Fitting a minibinder to the helical face of a RelE/ParE family toxin

The chemical problem at this site is that greasy and acidic side chains share one mostly helical surface. A binder has to cover isoleucines, methionines and tyrosines while also accommodating the aspartates and glutamates around them. The target is a type II toxin-antitoxin system RelE/ParE family toxin from an Omnitrophica bacterium, possibly just one domain of it. Nothing here is measured in a lab: structures and binding effects alike are computational predictions.

Target sequence: MKSFEIVIQDSAIREMEVAYEWIADEAPMAATNWYNGCIDAVESLREFPKRCPLAPENEFFKPEIRQLLYGERNHAYRILFTIHKNSVHILHVRHGAMRWLGEEN

Starting binder, 72 residues: DDYRREIREVIRRLREALEMARRQGNRRAEARVKSALAFFQKAVRRRSDSTLSALIRLFRRIAARLLARLRR

Predicted starting complex, target first:
């Protein structure tokens, strides 16, 4: 059974910091729930990371960039990652419009 | 892995921020630091390997930001 190593880039750490702090400013428990759920989503990429579709940003970059949507309808986050050998590299965690991405198809 | 020293360092800085917020009477900052400290202490027991490393890296940044705000 193939399991990928997870490597979380500093850019993603910075974006998680921004999201965590923004949520924690008003609701500390919601921020902890958000972080735990976000990391659980990242860990799910240890298996079958190619199940995630290519991100729209991929039109402009050579490495395949995939996205995993995390969160609810209007508060979705886009976990952007690439696969290199046996590693999944988490590049970004950005607030995004899940409805926008679905409507694009 | 020597994450124990890194974890203790993050906790030390968050406790420093908590003391500063208390001395300033800054209740909002105090609540934010208390929350960050309690969460970090709990979360380090539940994560391992790369996700533990990410947690430490994240909270090192959070501690630094909280301290910087309190020193202004």
């Amino acid at each position: 059974m193939k399991s990928f190593e997870i490597v979380i880039q500093d850019s993603a750490i910075r974006e998680m910091e921004v999201a965590y702090e923004w949520i924690a400013d008003e609701a500390p428990m919601a921020a902890t729930n958000w972080y735990n759920g976000c990391i659980d989503a990242v860990e799910s990429l240890r298996e079958f990371p190619k199940r995630c579709p290519l991100a729209p940003e991929n039109e402009f970059f050579k490495p395949e960039i995939r996205q995993l949507l995390y969160g609810e309808r209007n508060h979705a986050y886009r976990i952007l990652f690439t696969i290199h050998k046996n590693s999944v590299h988490i590049l970004h965690v950005r607030h995004g419009a899940m409805r926008w991405l679905g409507e694009e198809n | 892995d020597d994450y124990r020293r890194e974890i203790r360092e993050v906790i030390r800085r968050l406790r420093e921020a908590l003391e500063m917020a208390r001395r300033q009477g800054n209740r909002r900052a105090e609540a934010r630091v208390k929350s960050a400290l309690a969460f970090f202490q709990k979360a380090v027991r539940r994560r391992s390997d790369s996700t533990l490393s990410a947690l430490i890296r994240l909270f090192r940044r959070i501690a630094a930001r909280l301290l910087a705000r309190l020193r202004r």

The binder meets the target through its second and third helices and the loop between them. All mutations are in the binder, and each candidate is built on the best design so far.

The first candidate combines Arg47Trp and Arg57Ser, and the predicted effect is detrimental. In the loop, Arg47 forms salt bridges with the target's Asp40 and Glu43; tryptophan gives those up, lying against Asn36 and Ile39 and hydrogen bonding to Asp40. On helix 3, Arg57 reaches the target's Asp10, Ile13 and Ile8 backbone, while serine makes no lasting contact. The binder's Leu55 also leaves the target's Tyr35. The bulky indole may disturb nearby packing, but the two mutations cannot be separated.

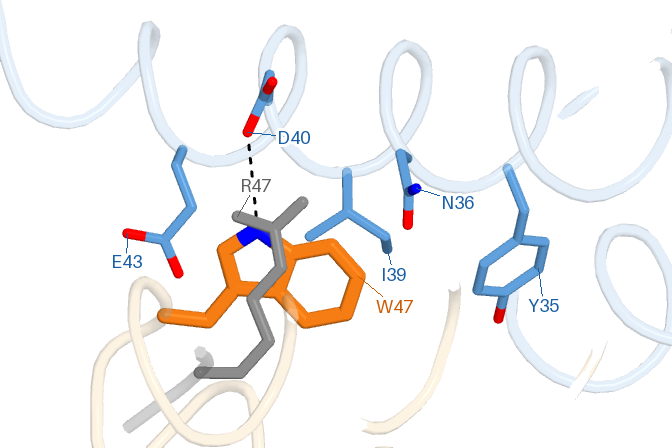
Arg47Trp, with the old side chain in gray, the new one in orange, and target residues including Asn36, Ile39, Asp40 and Glu43 in blue. Dashes in these pictures mark polar contacts in a single prediction; some don't hold up in repeat predictions, and the text doesn't count them.

With Ser35Ala and Arg47Lys, predicted binding outperforms the starting design. Alanine on helix 2 keeps serine's contact with the target's Pro28, a reasonable partner for a methyl group. Lysine retains none of Arg47's interactions, so those salt bridges appear dispensable. The binder's Arg32 gains a hydrogen bond to the target's Glu21 backbone, but the contacts do not clearly explain the improvement. Both mutations are carried forward.

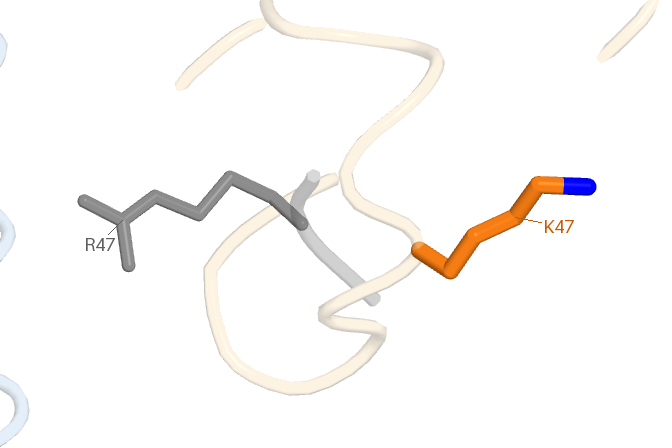
Arg47Lys, with the old binder laid onto the new pose and no target residue near enough to draw.

The Arg32Ile and Ala36Tyr candidate is modelled as engaging the target far less strongly than the best design so far. Arg32, on helix 2, pairs with the target's Glu21 and Asp25 and rests against Ala24; isoleucine does none of this. Tyrosine reaches the target's Thr32, where Ala36 only grazes Tyr20. The pose shifts, and the binder's Arg28 loses Asp25. Lost charge pairing, added bulk or both could be responsible.

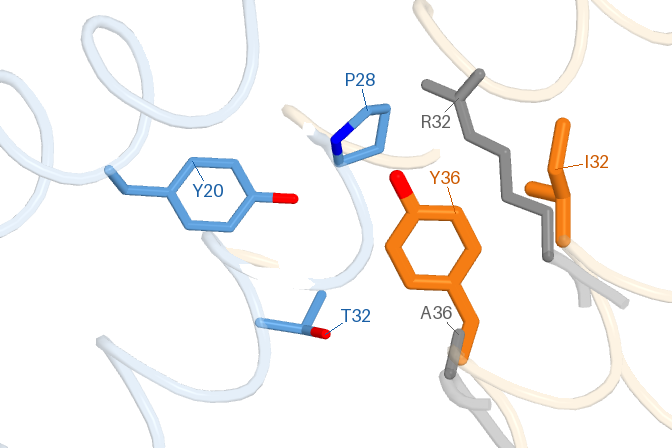
Arg32Ile and Ala36Tyr near the target's Tyr20, Pro28 and Thr32, with the old binder laid onto the new pose.

Introducing Ala36Gly and Arg46Trp produces a large predicted loss in binding. The binder's Arg46, in the loop, hydrogen bonds to the target's Asn36 and forms a salt bridge with Asp40, and tryptophan replaces neither interaction. Gly36 only brushes the target's Thr32, and glycine tends to destabilize helices, so either change is a plausible cause.

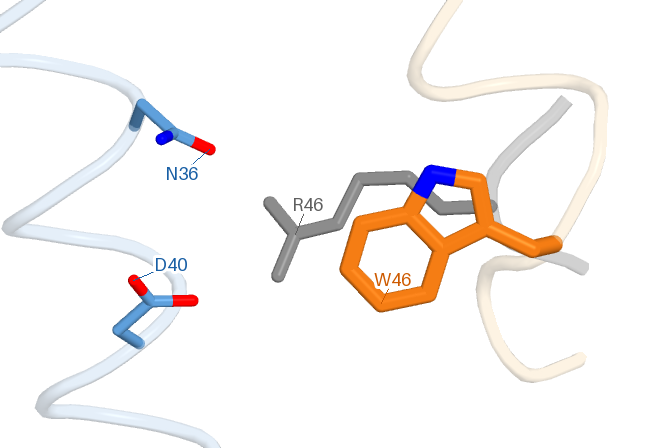
Arg46Trp beside the target's Asn36 and Asp40.

Carrying Ser48Ala and Phe59Tyr, the binder is expected to bind much worse than the best design so far. Alanine removes the loop's hydrogen bond from Ser48 to the target's Glu43. On helix 3, the ring at 59 moves from the target's Tyr20 to Tyr35, and helix 2 loses contact with Glu21 and Ala24. The added hydroxyl may fit poorly, or the loop may need its serine.

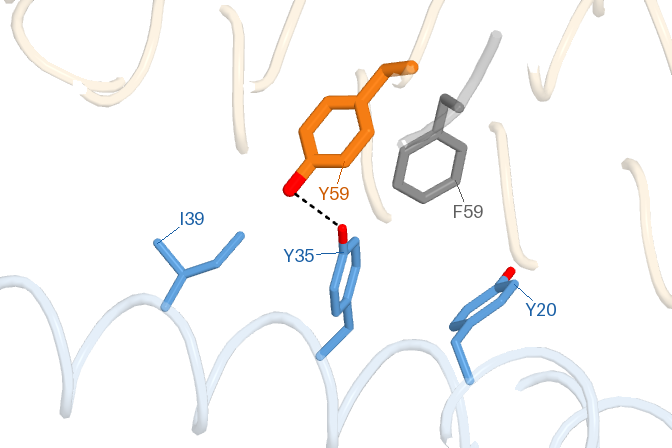
Phe59Tyr among the target's Tyr20, Tyr35 and Ile39.

The Ala38Glu and Leu58Ile candidate is a stronger predicted binder. Position 38, on helix 2, makes no persistent target contact with either side chain. On helix 3, Ile58 keeps leucine's contacts with the target's Glu17 and Tyr35 and adds Ile13, while the binder's Ala54 also reaches Ile13 and Arg65 pairs with Glu21. That suggests a snugger seat for helix 3, although an indirect contribution from Glu38 is possible. Both mutations are kept.

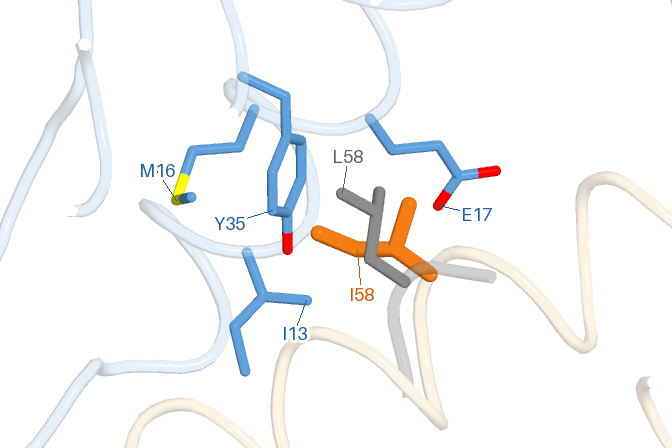
Leu58Ile with the target's Ile13, Met16, Glu17 and Tyr35.

Arg28Lys with Arg57Ala is computed to be inconsequential. Arg28, on helix 2, forms salt bridges with the target's Asp25 and Glu26, which lysine merely skims. Ala57 gives up arginine's salt bridge to the target's Asp10 and most of its contact with Ile13. These charge pairs may be worth little because water competes for them. The best design so far stands.

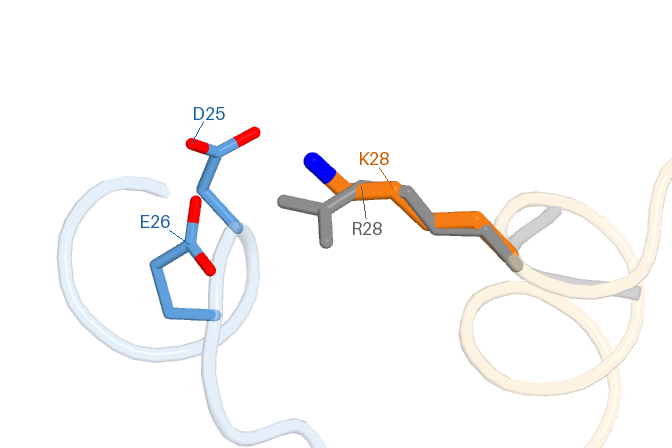
Arg28Lys next to the target's Asp25 and Glu26.

With Ala54Leu and Arg61Asp, predicted binding falls far short of the best design so far. Both sit on helix 3. Leu54 touches the target's Ile13 just as alanine does, with no new partner for its extra bulk. Asp61 turns a salt bridge with the target's Glu17 into a close approach of like charges. Repulsion is a likely cause, though crowding at 54 could contribute.

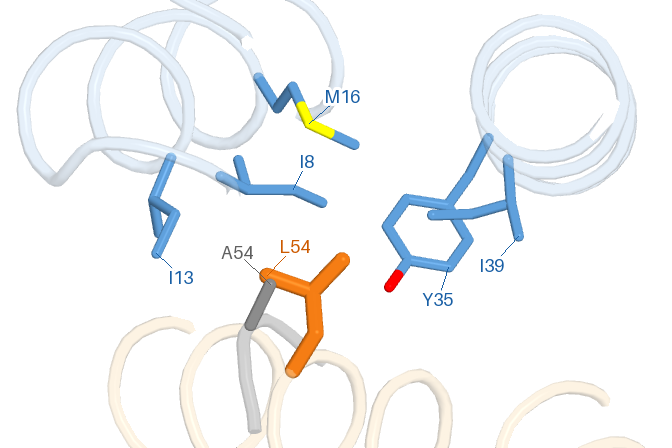
Ala54Leu among the target's Ile8, Ile13, Met16, Tyr35 and Ile39.

The Ala31Ser and Arg61Glu candidate is also modelled as engaging the target far less strongly. Position 31, on helix 2, only grazes the target's Pro28 before and after. Glu61 again puts an acid beside the target's Glu17, and relieving arginine's proximity to the target's Arg14 does not appear to compensate. With different partner mutations, both acids fare badly, which points to the charge at 61.

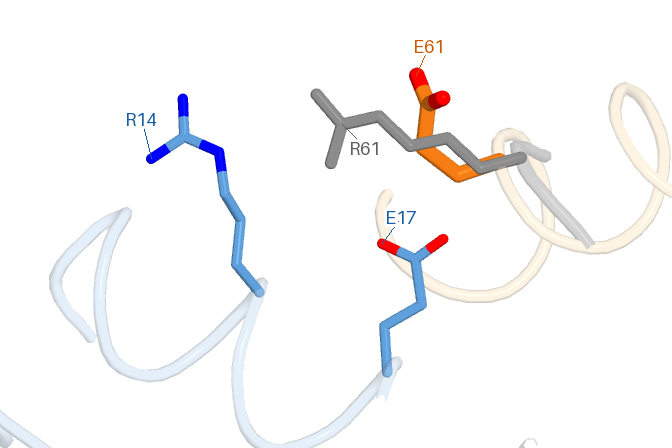
Arg61Glu by the target's Arg14 and Glu17.

Introducing Phe39Ala and Leu55Thr produces a predicted gain in binding. Phe39, on helix 2, covers the target's Thr32, Tyr35 and Asn36, whereas alanine touches only Thr32. On helix 3, Thr55 keeps leucine's contact with the target's Tyr35 and adds a hydrogen bond to it. The binder's Ala43 now meets Tyr35, and its helix 2 backbone hydrogen bonds to Thr32 and Asn36. Smaller side chains may let the helices settle closer. Both mutations are carried forward.

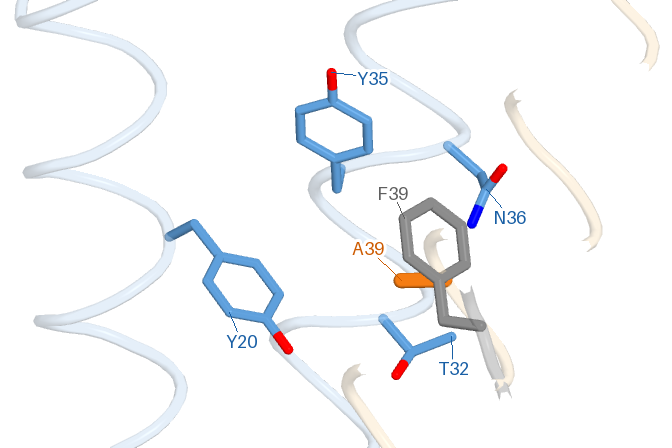
Phe39Ala with the target's Tyr20, Thr32, Tyr35 and Asn36.

Carrying Ala35Val and Ile62Tyr, the binder is expected to bind worse than the best design so far. Val35 adds the target's Met29 to alanine's contacts, and Tyr62, on helix 3, touches Glu21 as well as Tyr20. However, the binder's Arg32 loses its salt bridge to Glu21, and Arg65 loses its bridge to Glu17. The extra bulk may be displacing useful charge pairs.

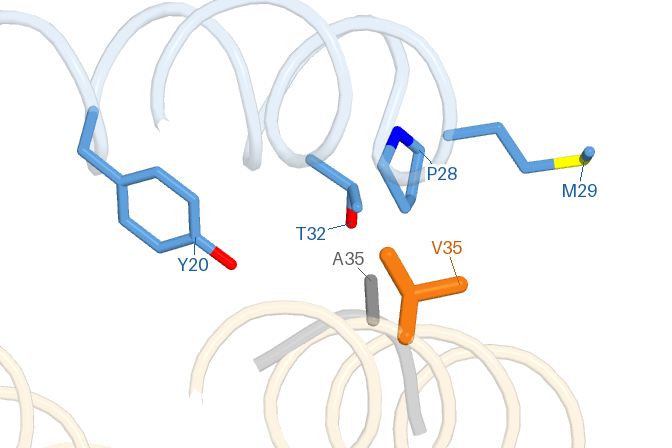
Ala35Val near the target's Tyr20, Pro28, Met29 and Thr32.

The Arg28His and Ile58Met candidate is predicted to be about as effective as the best design so far. Histidine gives up the salt bridge and backbone hydrogen bond to the target's Asp25. Methionine trades the target's Ile13 for Met16 and Tyr20, keeping Glu17 and Tyr35, so this patch seems to accept more than one hydrophobic shape. Neither mutation is kept.

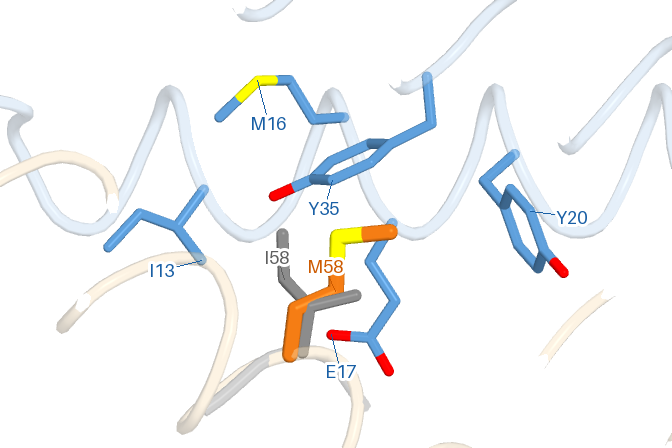
Ile58Met with the target's Ile13, Met16, Glu17, Tyr20 and Tyr35.

For Thr51Val with Phe59Leu, the computed verdict is little change, and neither is adopted. Val51, on helix 3, stays against the target's Ile39 and Glu43 but loses Ile8 and threonine's hydrogen bond to Glu43. Leu59 loses the ring's contacts with the target's Tyr20 and Tyr35. The contacts do not explain why this costs so little.

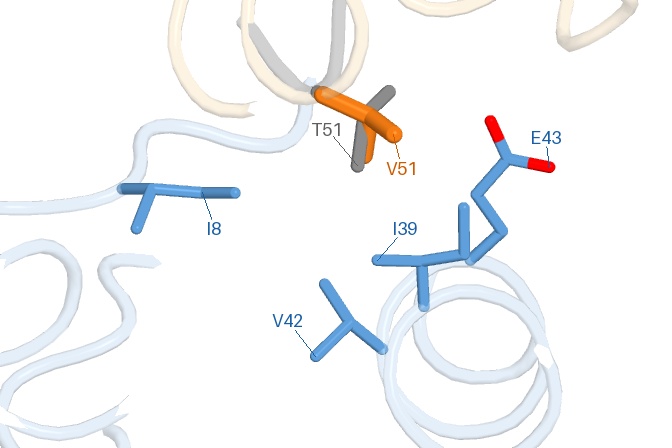
Thr51Val beside the target's Ile8, Ile39, Val42 and Glu43.

With Thr51Val and Ala54Thr, predicted binding parallels the best design so far. Valine again drops the hydrogen bond to the target's Glu43, suggesting that it is optional. Thr54 extends alanine's contact with the target's Ile13 to Ile8 and Met16, but the pair brings no net benefit and is set aside.

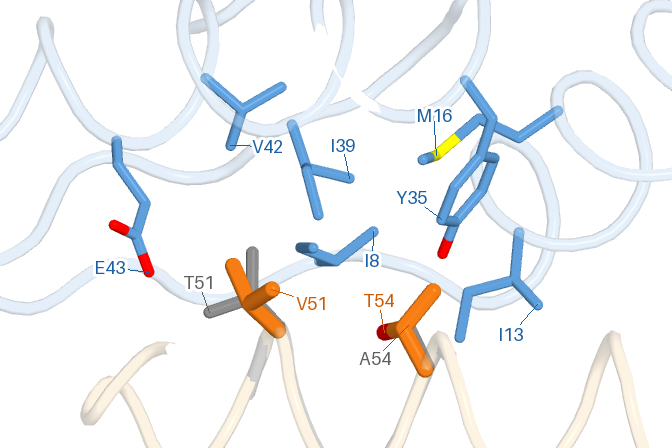
Thr51Val and Ala54Thr with target residues including Ile8, Ile13, Met16, Ile39 and Glu43.

The Arg28Asn and Lys42Arg candidate is modelled as engaging the target about as strongly as the best design so far, which stays in place. Asn28 lets go of the target's Asp25, further evidence that this salt bridge matters little. Arg42, on helix 2, keeps lysine's contact with the target's Asn36 and adds a hydrogen bond to Asn33, with no evident payoff.

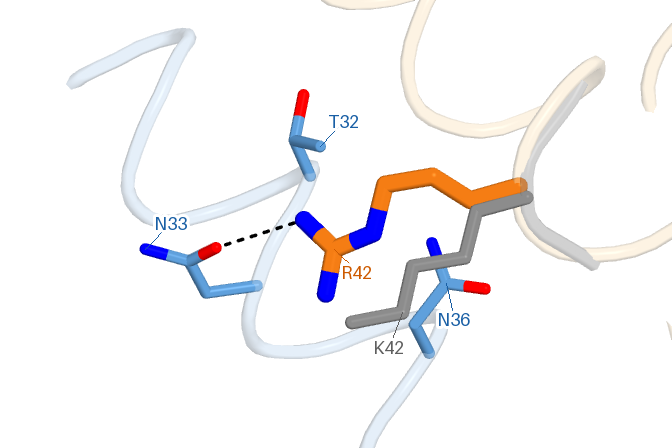
Lys42Arg near the target's Thr32, Asn33 and Asn36.

Introducing Lys42Arg and Thr55Leu produces a predicted loss in binding. Arg42 makes the same contacts as in the previous candidate. Leu55 touches the target's Tyr35 and Ile39 but cannot hydrogen bond to Tyr35, and the binder's Arg46 and Thr51 both lose Ile39. Since Arg42 is tolerated alongside Arg28Asn, leucine is the likelier cause, perhaps through both its size and its missing hydroxyl.

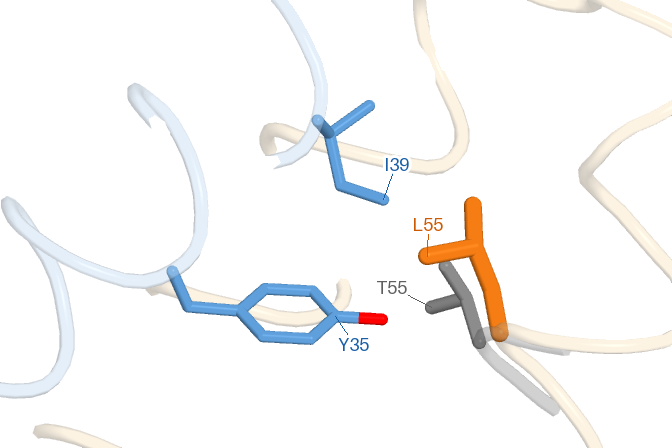
Thr55Leu with the target's Tyr35 and Ile39.

The overall best design carries Ser35Ala, Ala38Glu, Phe39Ala, Arg47Lys, Leu55Thr and Leu58Ile. Its predicted binding is far better than the starting design's, and its interface is modelled with confidence.

Final sequence: DDYRREIREVIRRLREALEMARRQGNRRAEARVKAALEAFQKAVRRKSDSTLSATIRIFRRIAARLLARLRR

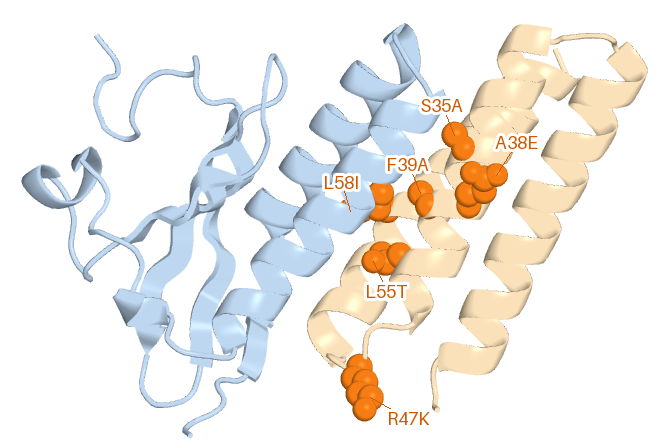
The whole final complex, with the target in pale blue, the binder in pale orange, and side chains that differ from the start as orange spheres.

For this target, the predictions favor a close, compact fit bordered by positive charge. On helix 3, that means a small hydrogen-bonding threonine at 55 against the target's Tyr35, isoleucine or methionine at 58 over the patch around Ile13 and Met16, alanine or threonine at 54, and isoleucine at 62 against Tyr20. On helix 2, the favored design has alanines at 35, 36 and 39, facing the target helix around Pro28 and Thr32. It keeps arginines at 61 and 65 for the target's Glu17 and Glu21, at 32 for Glu21 and Asp25, and at 46 for Asp40. Binder positions 28, 42, 51 and 57 look more forgiving.

The clearest thing to avoid is an acid at binder position 61. The predictions also disfavor candidates with added bulk at 35, 36 or 62, leucine at 54 or 55, tryptophan in the loop, glycine at 36, or tyrosine at 59 together with loss of Ser48. Because all these mutations come in pairs, the preference at any single position remains an inference.